Editing an antibody against a Microbacteriaceae mRNA interferase

The binder covers a patch of this mRNA interferase where an arginine-bearing loop lies beside a short strand, a largely hydrophobic helical surface and the end of the chain. It is an antibody Fv, with heavy-chain residues marked H: and light-chain residues L:, while target residues have no prefix. Numbering is sequential along each chain. All structures and binding effects here are model predictions, not experimental findings.

Target sequence: MISRGDICWADLGPVIDHAPAKRRPVVVVQSDIFTHTSIGTIVVVAMSSKLGRARLRGTVFVPKSISGLERDSMVVPTEIITVDRSRMGQPVGRLPRPLLDELDAGLRLVLNL

Starting antibody: VH: EVKLVESEGGLVQPGSSMKFSCTASGFTLEYYQMAWVRQVPGKGLEWVANINPFGDEADYLDSLKSRFIISRDNAKNILYLQMSSLKSEDTATYYCARATVVFDFMYWGQGTTLTVSS VL: DIVMTQSQKFMSTSVGDRVSVTCKASQNINGLLAWYQQKPGQSPKALIYSASRRHSGVPDRFTGSGSGTDFTLTINNVQSEDLAYFCQQDYSTVYTFGGGTKLEIK

Here is the predicted structure of the unmutated complex.
């Protein structure tokens, strides 16, 4: 069961063009009261292993030992994406509460909430 | 409780080297960007350096980058500042600080004083 | 470097008063400004980020405002422990601080 704070692989590749499908790790940020229904979509935030983006405001660092990914990564709160549930994999990791709290602060900043 | 404790300061002569450590407790150091900020008597606060959570990328105040090295040991929860070729203008109280995702500093150590006397 | 100016080095006030501490940036910093409190013998404590947002646990008697180059920290109900306030910009990769404003409580 996918829940808020879970790290999943998501297929974000475009289908409009001959560009190859792009599979990226994401953090689930949709509230569980929505995700644990029949709703067909999940709101996520993309992750990146390109650490040169560390100076983007709101970016959360996630060691590979925590994420279950091959590389140390960042959660980029400006990259909010709605993903069809059929394009989401099962959870491969989960943000610890301190890092989820940091992501929440970044999202509030990005969304002016 | 988040806590940051800097190593003991000292009095040194110009041209000397010194290394500060900062021991973190109550949180996982590896999750956070860390910084050193110094408070110069009469001149206020001056940012010295920051280092990303993984320890592989650091930024410095331009005037200090040739002489100061920030580093971290995540396994031991310790942040370091190696200072070389010290000058009288390096006299200050040095603080270890934990940065937020919005690049301000929410948690600070108690500070440690370096005096460089000619 | 972006110069942060706090023109009032000292301000006299009384317990219970409302006081405003000002900070001016040498260029537009897009609201990317923090405020810190420092009590005697203590390290700085973060109050405000992004010009107007309070950190968790900071009392609502502290209010940040301003935009462009001109910023204000308003302190309502001044208490006997309210002593020094510093601003900081994080717009550039070289962070800079104001010189500080010390409250003298009568």

Each variant is compared with the parent sequence, the best design up to that point.

1. What happens with L:Leu32Asp and L:Thr93Ile? The leucine lies against target Arg57 and the threonine against Arg55. The variant scores far below the parent sequence, and the model cannot place it reliably. An acid near an arginine sounds attractive, but it may not replace leucine's nonpolar contact, and the isoleucine could also be responsible.

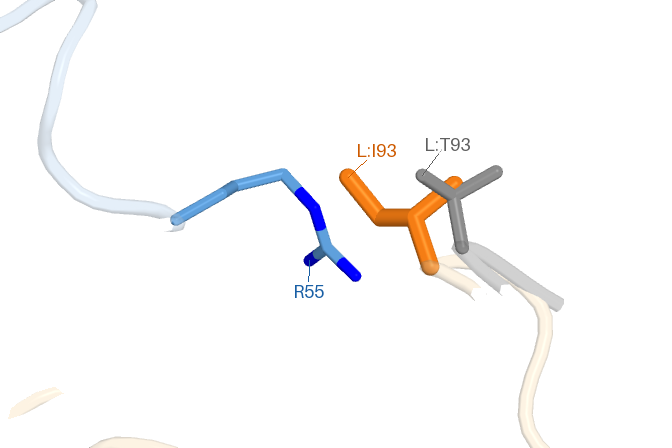
L:Thr93Ile beside Arg55, overlaid on the parent pose, with the old side chain gray, the new one orange and target residues blue. In every panel, a dashed line is a polar contact in that particular model; some don't hold up in repeat predictions, and the text doesn't count them.

2. How do H:Tyr32Arg and L:Leu32Phe fare? The tyrosine rests on Glu102 and the leucine on Arg57. Predicted affinity decreases. The arginine forms a salt bridge with Glu102 and the phenylalanine adds Leu109, but the pose shifts. H:Tyr31 trades Ile66 and Leu99 for Leu51 and Phe61, and H:Glu30 leaves Pro63. The new contacts apparently do not repay the displacement.

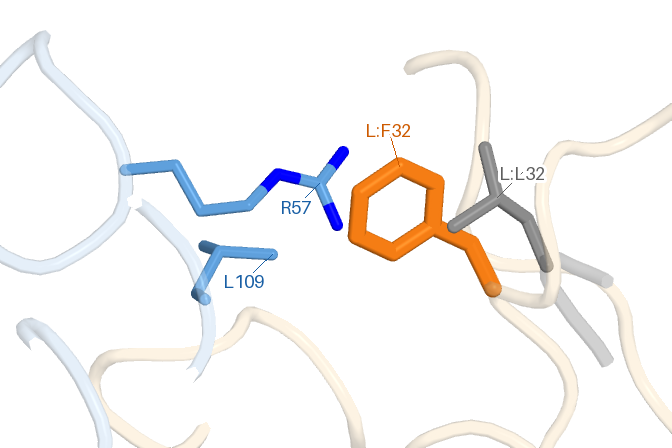
L:Leu32Phe with Arg57 and Leu109, the old binder overlaid on the new pose.

3. What about H:Val101Arg with L:Leu32Glu? The valine touches Gly58 and Glu102 and makes a backbone-to-backbone hydrogen bond with Gly58, while the leucine meets Arg57. This is a much poorer predicted binder, with no dependable binding geometry. Both edits offer complementary charges, but long charged side chains may fit badly where compact hydrophobic ones sat.

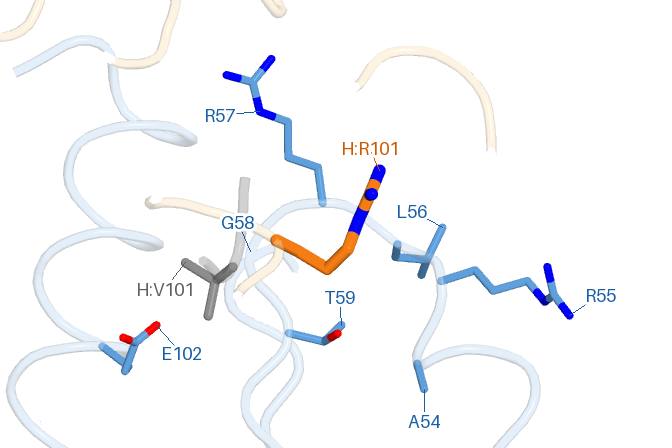
H:Val101Arg near Arg57, Gly58 and Glu102.

4. What comes of H:Pro53Asn, H:Phe54Met and H:Val102His? The proline touches Phe61, the phenylalanine spans Leu51, Phe61, Val62, Pro63 and Asp72, and the valine meets Leu109. The modelled interface improves greatly, and this becomes the parent sequence. Asparagine and methionine both contact just Phe61, while histidine keeps Leu109 and adds a hydrogen bond from its backbone to Arg57. Elsewhere, H:Glu30 reaches Phe61, H:Gln33 bonds to the Ala54 backbone, and H:Glu57 forms a salt bridge with Arg55. The loops may settle better together, though no single edit can take the credit.

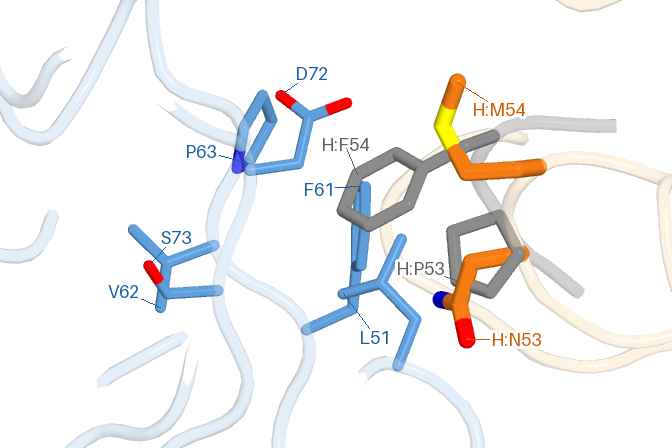
H:Phe54Met and H:Pro53Asn with Leu51, Phe61, Pro63 and Asp72.

5. Where do H:His102Gly, H:Phe103Ala and L:Ser50Arg lead? The histidine contacts Arg57 and Leu109, the phenylalanine lies across Arg55, Leu56 and Arg57, and the serine grazes Leu109. Predicted affinity decreases sharply, and the pose becomes uncertain. Removing two rings from the third heavy-chain loop probably hollows out the interface, and the added arginine may crowd it.

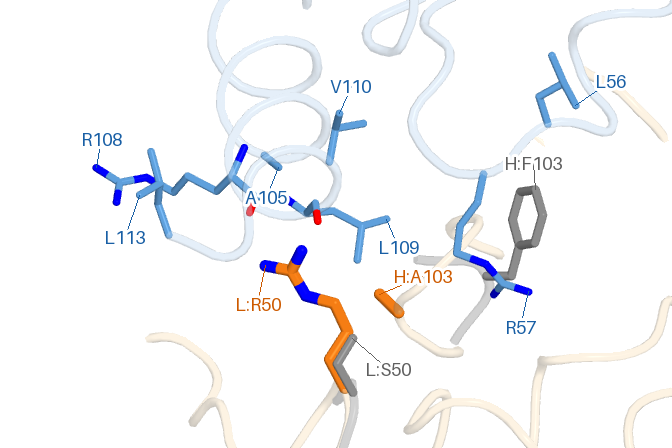
L:Ser50Arg and H:Phe103Ala near Leu56, Arg57 and Leu109, overlaid on the parent pose.

6. What is the effect of H:Asn52Pro and L:Ser50Thr? The asparagine has no lasting target contact, and the serine only brushes Leu109. The variant scores above the parent sequence, so both edits are carried forward. Neither new residue gains a contact, but the H:Glu57 backbone now hydrogen-bonds to Arg55. Proline might steady that loop, although its effect cannot be separated from the threonine's.

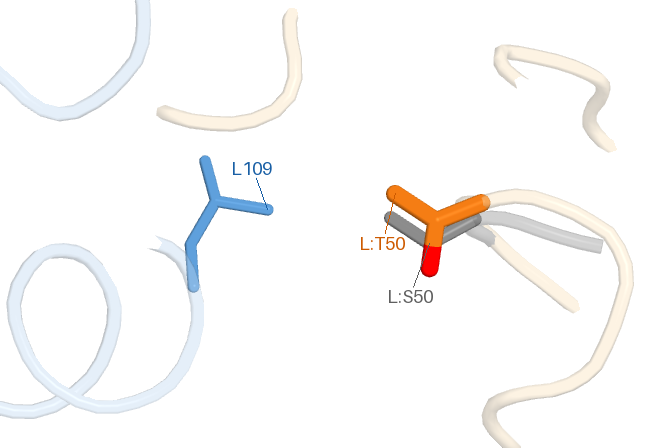
L:Ser50Thr beside Leu109.

7. How does the interface respond to H:Tyr32Leu, H:Asp59Glu and H:His102Glu? In the parent sequence, the tyrosine touches Glu102, the aspartate forms a salt bridge with Arg55, and the histidine contacts Arg57 and Leu109. The modelled interface deteriorates severely, leaving no trustworthy pose. A charge beside hydrophobic Leu109 is one plausible cost, as are the lost tyrosine ring and the longer acid.

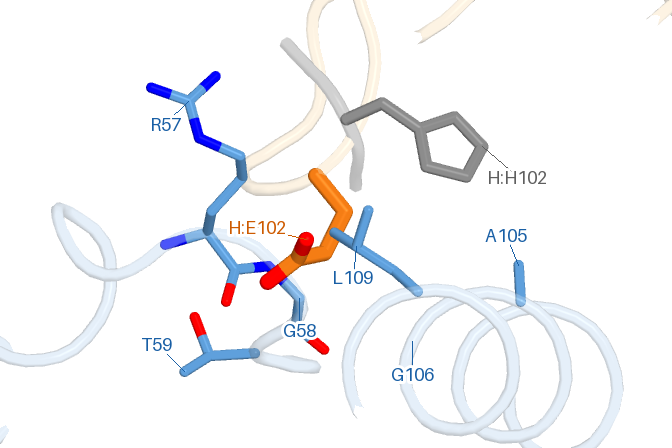
H:His102Glu near Arg57, Gly58 and Leu109, overlaid on the parent pose.

8. What do H:Glu57Asp and L:His55Tyr do? The glutamate bonds to Arg55 through its backbone, and the histidine has no regular partner on the target. The result is a poorer predicted binder. Aspartate only skims Arg55, and tyrosine makes no stable contact. The missing hydrogen bond may explain the decline, suggesting that even a conservative edit can disturb this loop.

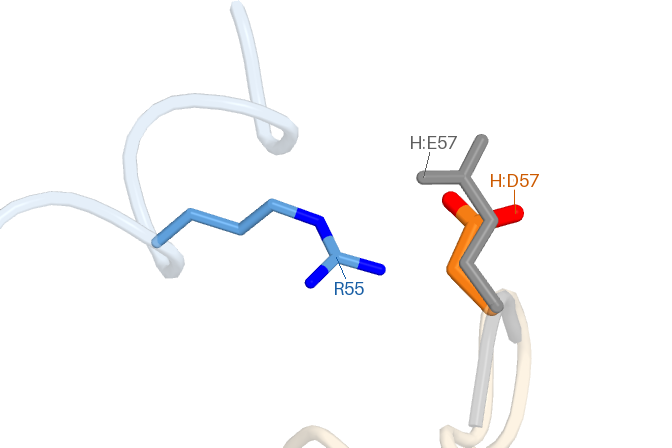
H:Glu57Asp beside Arg55.

9. What follows from H:Asn53Gly, L:Thr50Val and L:Asp90Asn? The asparagine sits against Phe61, the threonine grazes Leu109, and the aspartate holds Arg57 by a salt bridge and a backbone hydrogen bond. Predicted affinity decreases. Valine still grazes Leu109, and L:Asn90 replaces the salt bridge with a hydrogen bond. Glycine hardly reaches Phe61, while the H:Glu30 contact with Phe61 and the H:Gln33 bond to Ala54 disappear. Looser heavy-chain packing is a likely contributor.

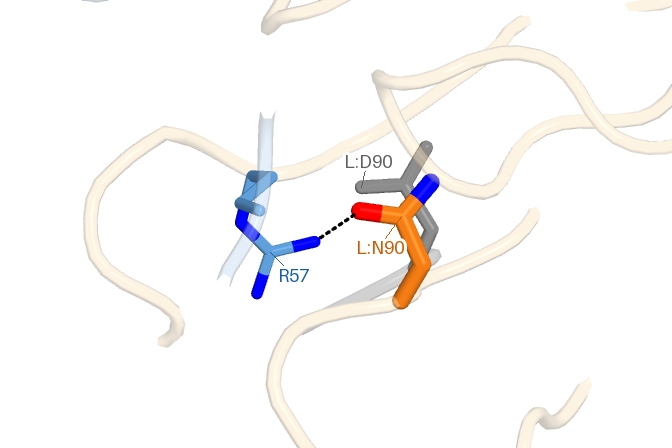
L:Asp90Asn beside Arg57.

10. How do H:Tyr31Asn, L:Leu32Lys and L:Arg53His compare? The tyrosine nestles among Pro63, Ile66, Pro96, Pro98 and Leu99, the leucine touches Arg57, and the arginine hydrogen-bonds to Asn112 and the Leu113 backbone. The variant scores far below the parent sequence and cannot be positioned with confidence. Each edit has a possible cost: asparagine covers little hydrophobic surface, lysine puts a positive charge by Arg57, and histidine lacks arginine's reach.

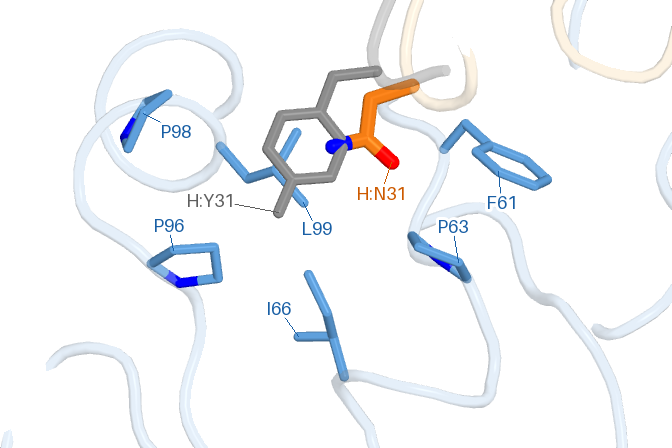
H:Tyr31Asn among Pro63, Ile66, Pro96, Pro98 and Leu99, overlaid on the parent pose.

11. What if H:Tyr32Ala is paired with H:Val101Tyr? Both original residues touch Glu102, and the valine also contacts Gly58 and Ala105. Predicted affinity decreases steeply, with no convincing arrangement of the complex. Moving the ring between loops is evidently not an even exchange. Alanine may leave a gap, while tyrosine may be too large so close to the target backbone.

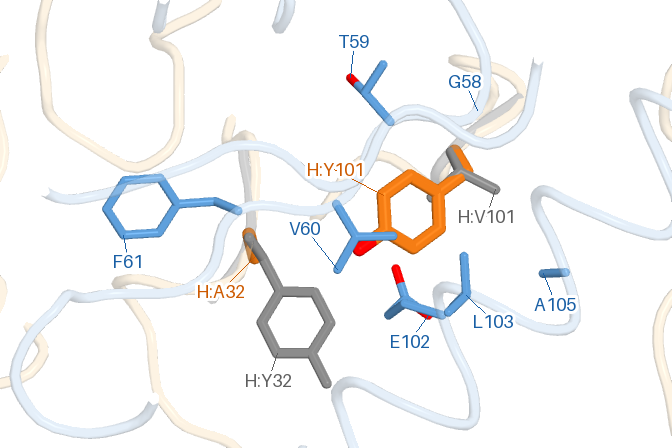
H:Val101Tyr and H:Tyr32Ala near Gly58, Glu102 and Ala105, overlaid on the parent pose.

12. What results from H:Asn53Gln, H:Val101His and L:Tyr91Trp? The asparagine meets Phe61, the valine sits by Gly58, Glu102 and Ala105, and the tyrosine brushes Arg57. This is a far poorer predicted binder. Yet glutamine keeps Phe61, tryptophan still brushes Arg57, and histidine preserves the Gly58 backbone bond while adding a hydrogen bond to Glu102. The contacts do not explain the drop, though all three edits add bulk.

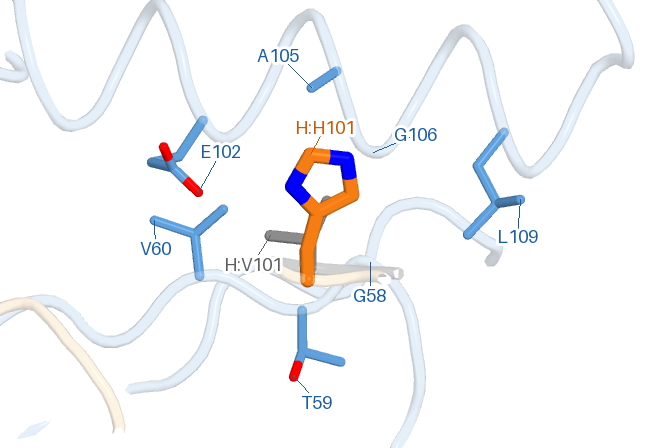
H:Val101His with Gly58, Glu102 and Ala105.

13. And H:Asp56Thr with H:Phe103Trp? The aspartate has no persistent target contact, while the phenylalanine covers Arg55, Leu56 and Arg57. Predicted affinity is essentially unchanged, and the parent sequence stays. Threonine gains no partner, and tryptophan covers the same three residues. This stretch of loop seems to accept either aromatic ring.

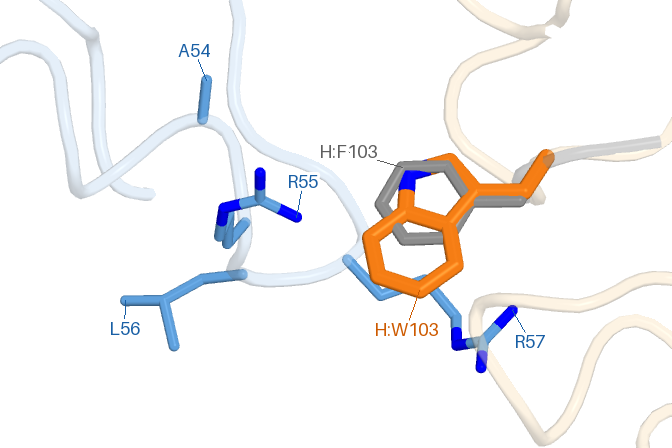
H:Phe103Trp against Arg55, Leu56 and Arg57.

14. How do H:Tyr32Pro and L:Asp90Met turn out? The tyrosine lies on Glu102, and the aspartate pairs with Arg57. The modelled interface deteriorates drastically, and the binder's placement is unresolved. Proline removes the ring and could distort the first heavy-chain loop, while methionine brings a longer, nonpolar side chain to a charged site. Either could be responsible.

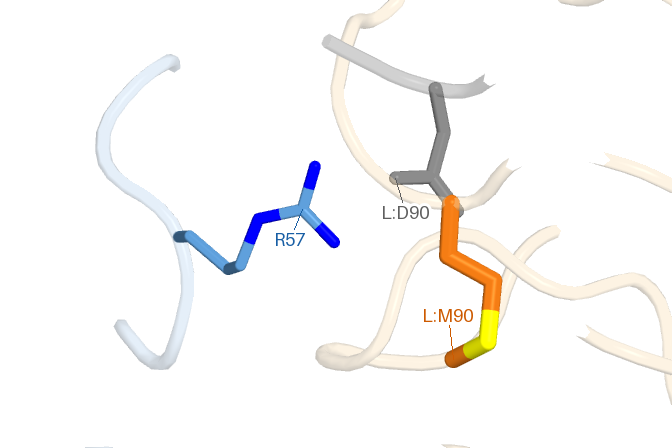
L:Asp90Met beside Arg57.

15. What changes with H:Asp59Gly, H:Phe103Trp and L:Tyr91Asp? The aspartate forms a salt bridge with Arg55, the phenylalanine spans Arg55 to Arg57, and the tyrosine lightly touches Arg57. The variant scores below the parent sequence. Glycine loses the target, tryptophan keeps its three neighbors, and the new aspartate only grazes Arg57. Since tryptophan was tolerated in variant 13, suspicion falls on the lost salt bridge or the light-chain edit.

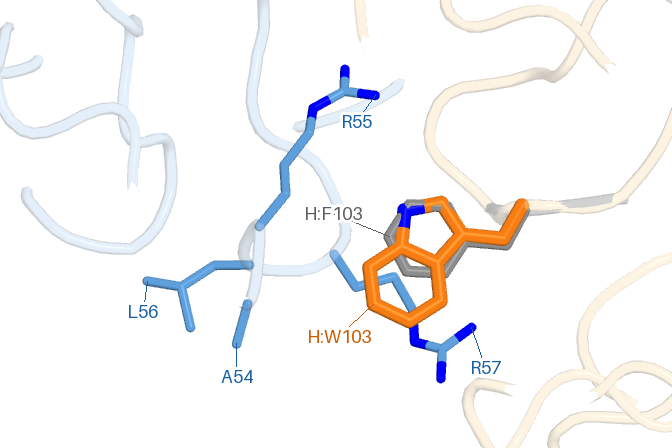
H:Phe103Trp with Ala54, Arg55, Leu56 and Arg57.

16. What does combining H:Met54Pro and L:Asp90Ser do? The methionine touches Phe61, and the aspartate makes both a salt bridge and a backbone bond to Arg57. The variant scores about level with the parent sequence and is not kept. Proline contacts Leu51 as well as Phe61, and serine retains only the backbone bond. The salt bridge may be dispensable, or the extra packing may offset its loss.

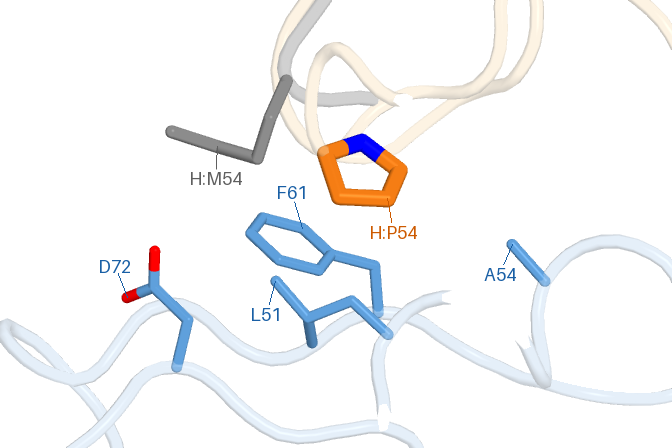
H:Met54Pro with Leu51, Ala54, Phe61 and Asp72.

17. What happens under H:Tyr31His, H:Tyr32Phe and L:Arg53His? The first tyrosine fills the patch around Pro63 and Leu99, the second meets Glu102, and the arginine holds Asn112 and Leu113. Predicted affinity decreases dramatically, and no reliable pose emerges. Keeping rings at both heavy-chain positions is not enough here. L:Arg53His also appeared in variant 10, which makes it a suspect without isolating it.

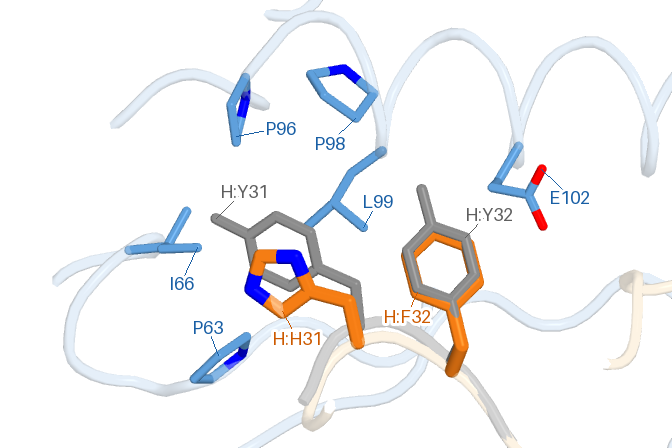
H:Tyr31His and H:Tyr32Phe near Pro63, Ile66, Leu99 and Glu102, overlaid on the parent pose.

18. How do H:Phe103Leu, L:Leu32Ile and L:Arg53Lys perform? The phenylalanine covers Arg55 to Arg57, the leucine touches Arg57, and the arginine engages Asn112 and Leu113. The modelled interface deteriorates substantially. Isoleucine keeps Arg57, but H:Leu103 misses Leu56, and lysine retains only the Asn112 bond. H:Glu30 also loses Phe61, and H:Glu57 its bond to Arg55. These mild-looking edits probably weaken several anchors at once.

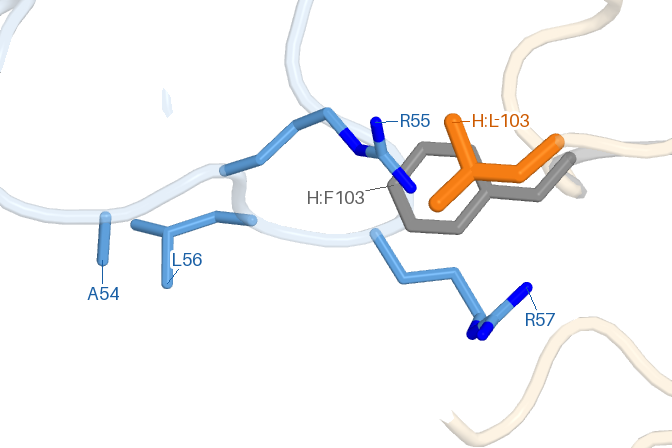
H:Phe103Leu with Arg55, Leu56 and Arg57.

The best design overall is variant 6, a far better predicted binder than the starting antibody, with a confidently modelled interface. It carries H:Asn52Pro, H:Pro53Asn, H:Phe54Met, H:Val102His and L:Ser50Thr.

Final antibody: VH: EVKLVESEGGLVQPGSSMKFSCTASGFTLEYYQMAWVRQVPGKGLEWVANIPNMGDEADYLDSLKSRFIISRDNAKNILYLQMSSLKSEDTATYYCARATVHFDFMYWGQGTTLTVSS VL: DIVMTQSQKFMSTSVGDRVSVTCKASQNINGLLAWYQQKPGQSPKALIYTASRRHSGVPDRFTGSGSGTDFTLTINNVQSEDLAYFCQQDYSTVYTFGGGTKLEIK

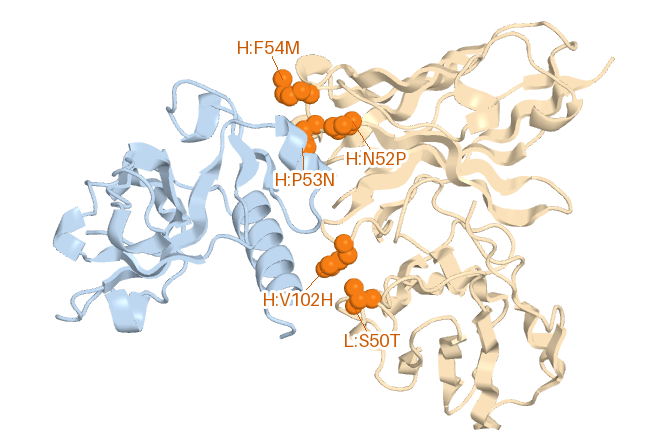
The final complex, with the target pale blue, the binder pale orange and side chains that differ from the start as orange spheres.

So what does this target want? Every variant combines edits, so the preferences at single positions are inferences. On the loop from Arg55 to Gly58, the predictions favor nonpolar packing ringed by polar contacts. That means phenylalanine or tryptophan at H:103, leucine at L:32, and a compact valine at H:101 with its backbone bonded to Gly58. H:His102 links Arg57 to Leu109, while H:Glu57 and H:Asp59 attend to Arg55. At L:90, aspartate suits Arg57, and serine is tolerated alongside H:Pro54.

Around that center, the predictions favor H:Tyr31 on the hydrophobic patch, H:Tyr32 against Glu102, and L:Arg53 reaching Asn112 and Leu113. Near Phe61, they favor H:Asn53 with methionine or proline at H:54, in a loop that includes H:Pro52. They disfavor variants that enlarge H:101, put a charge at L:32, strip the rings from H:102 and H:103, or replace either tyrosine or L:Arg53. An added salt bridge or hydrogen bond is no guarantee of a better predicted binder if the surrounding fit changes.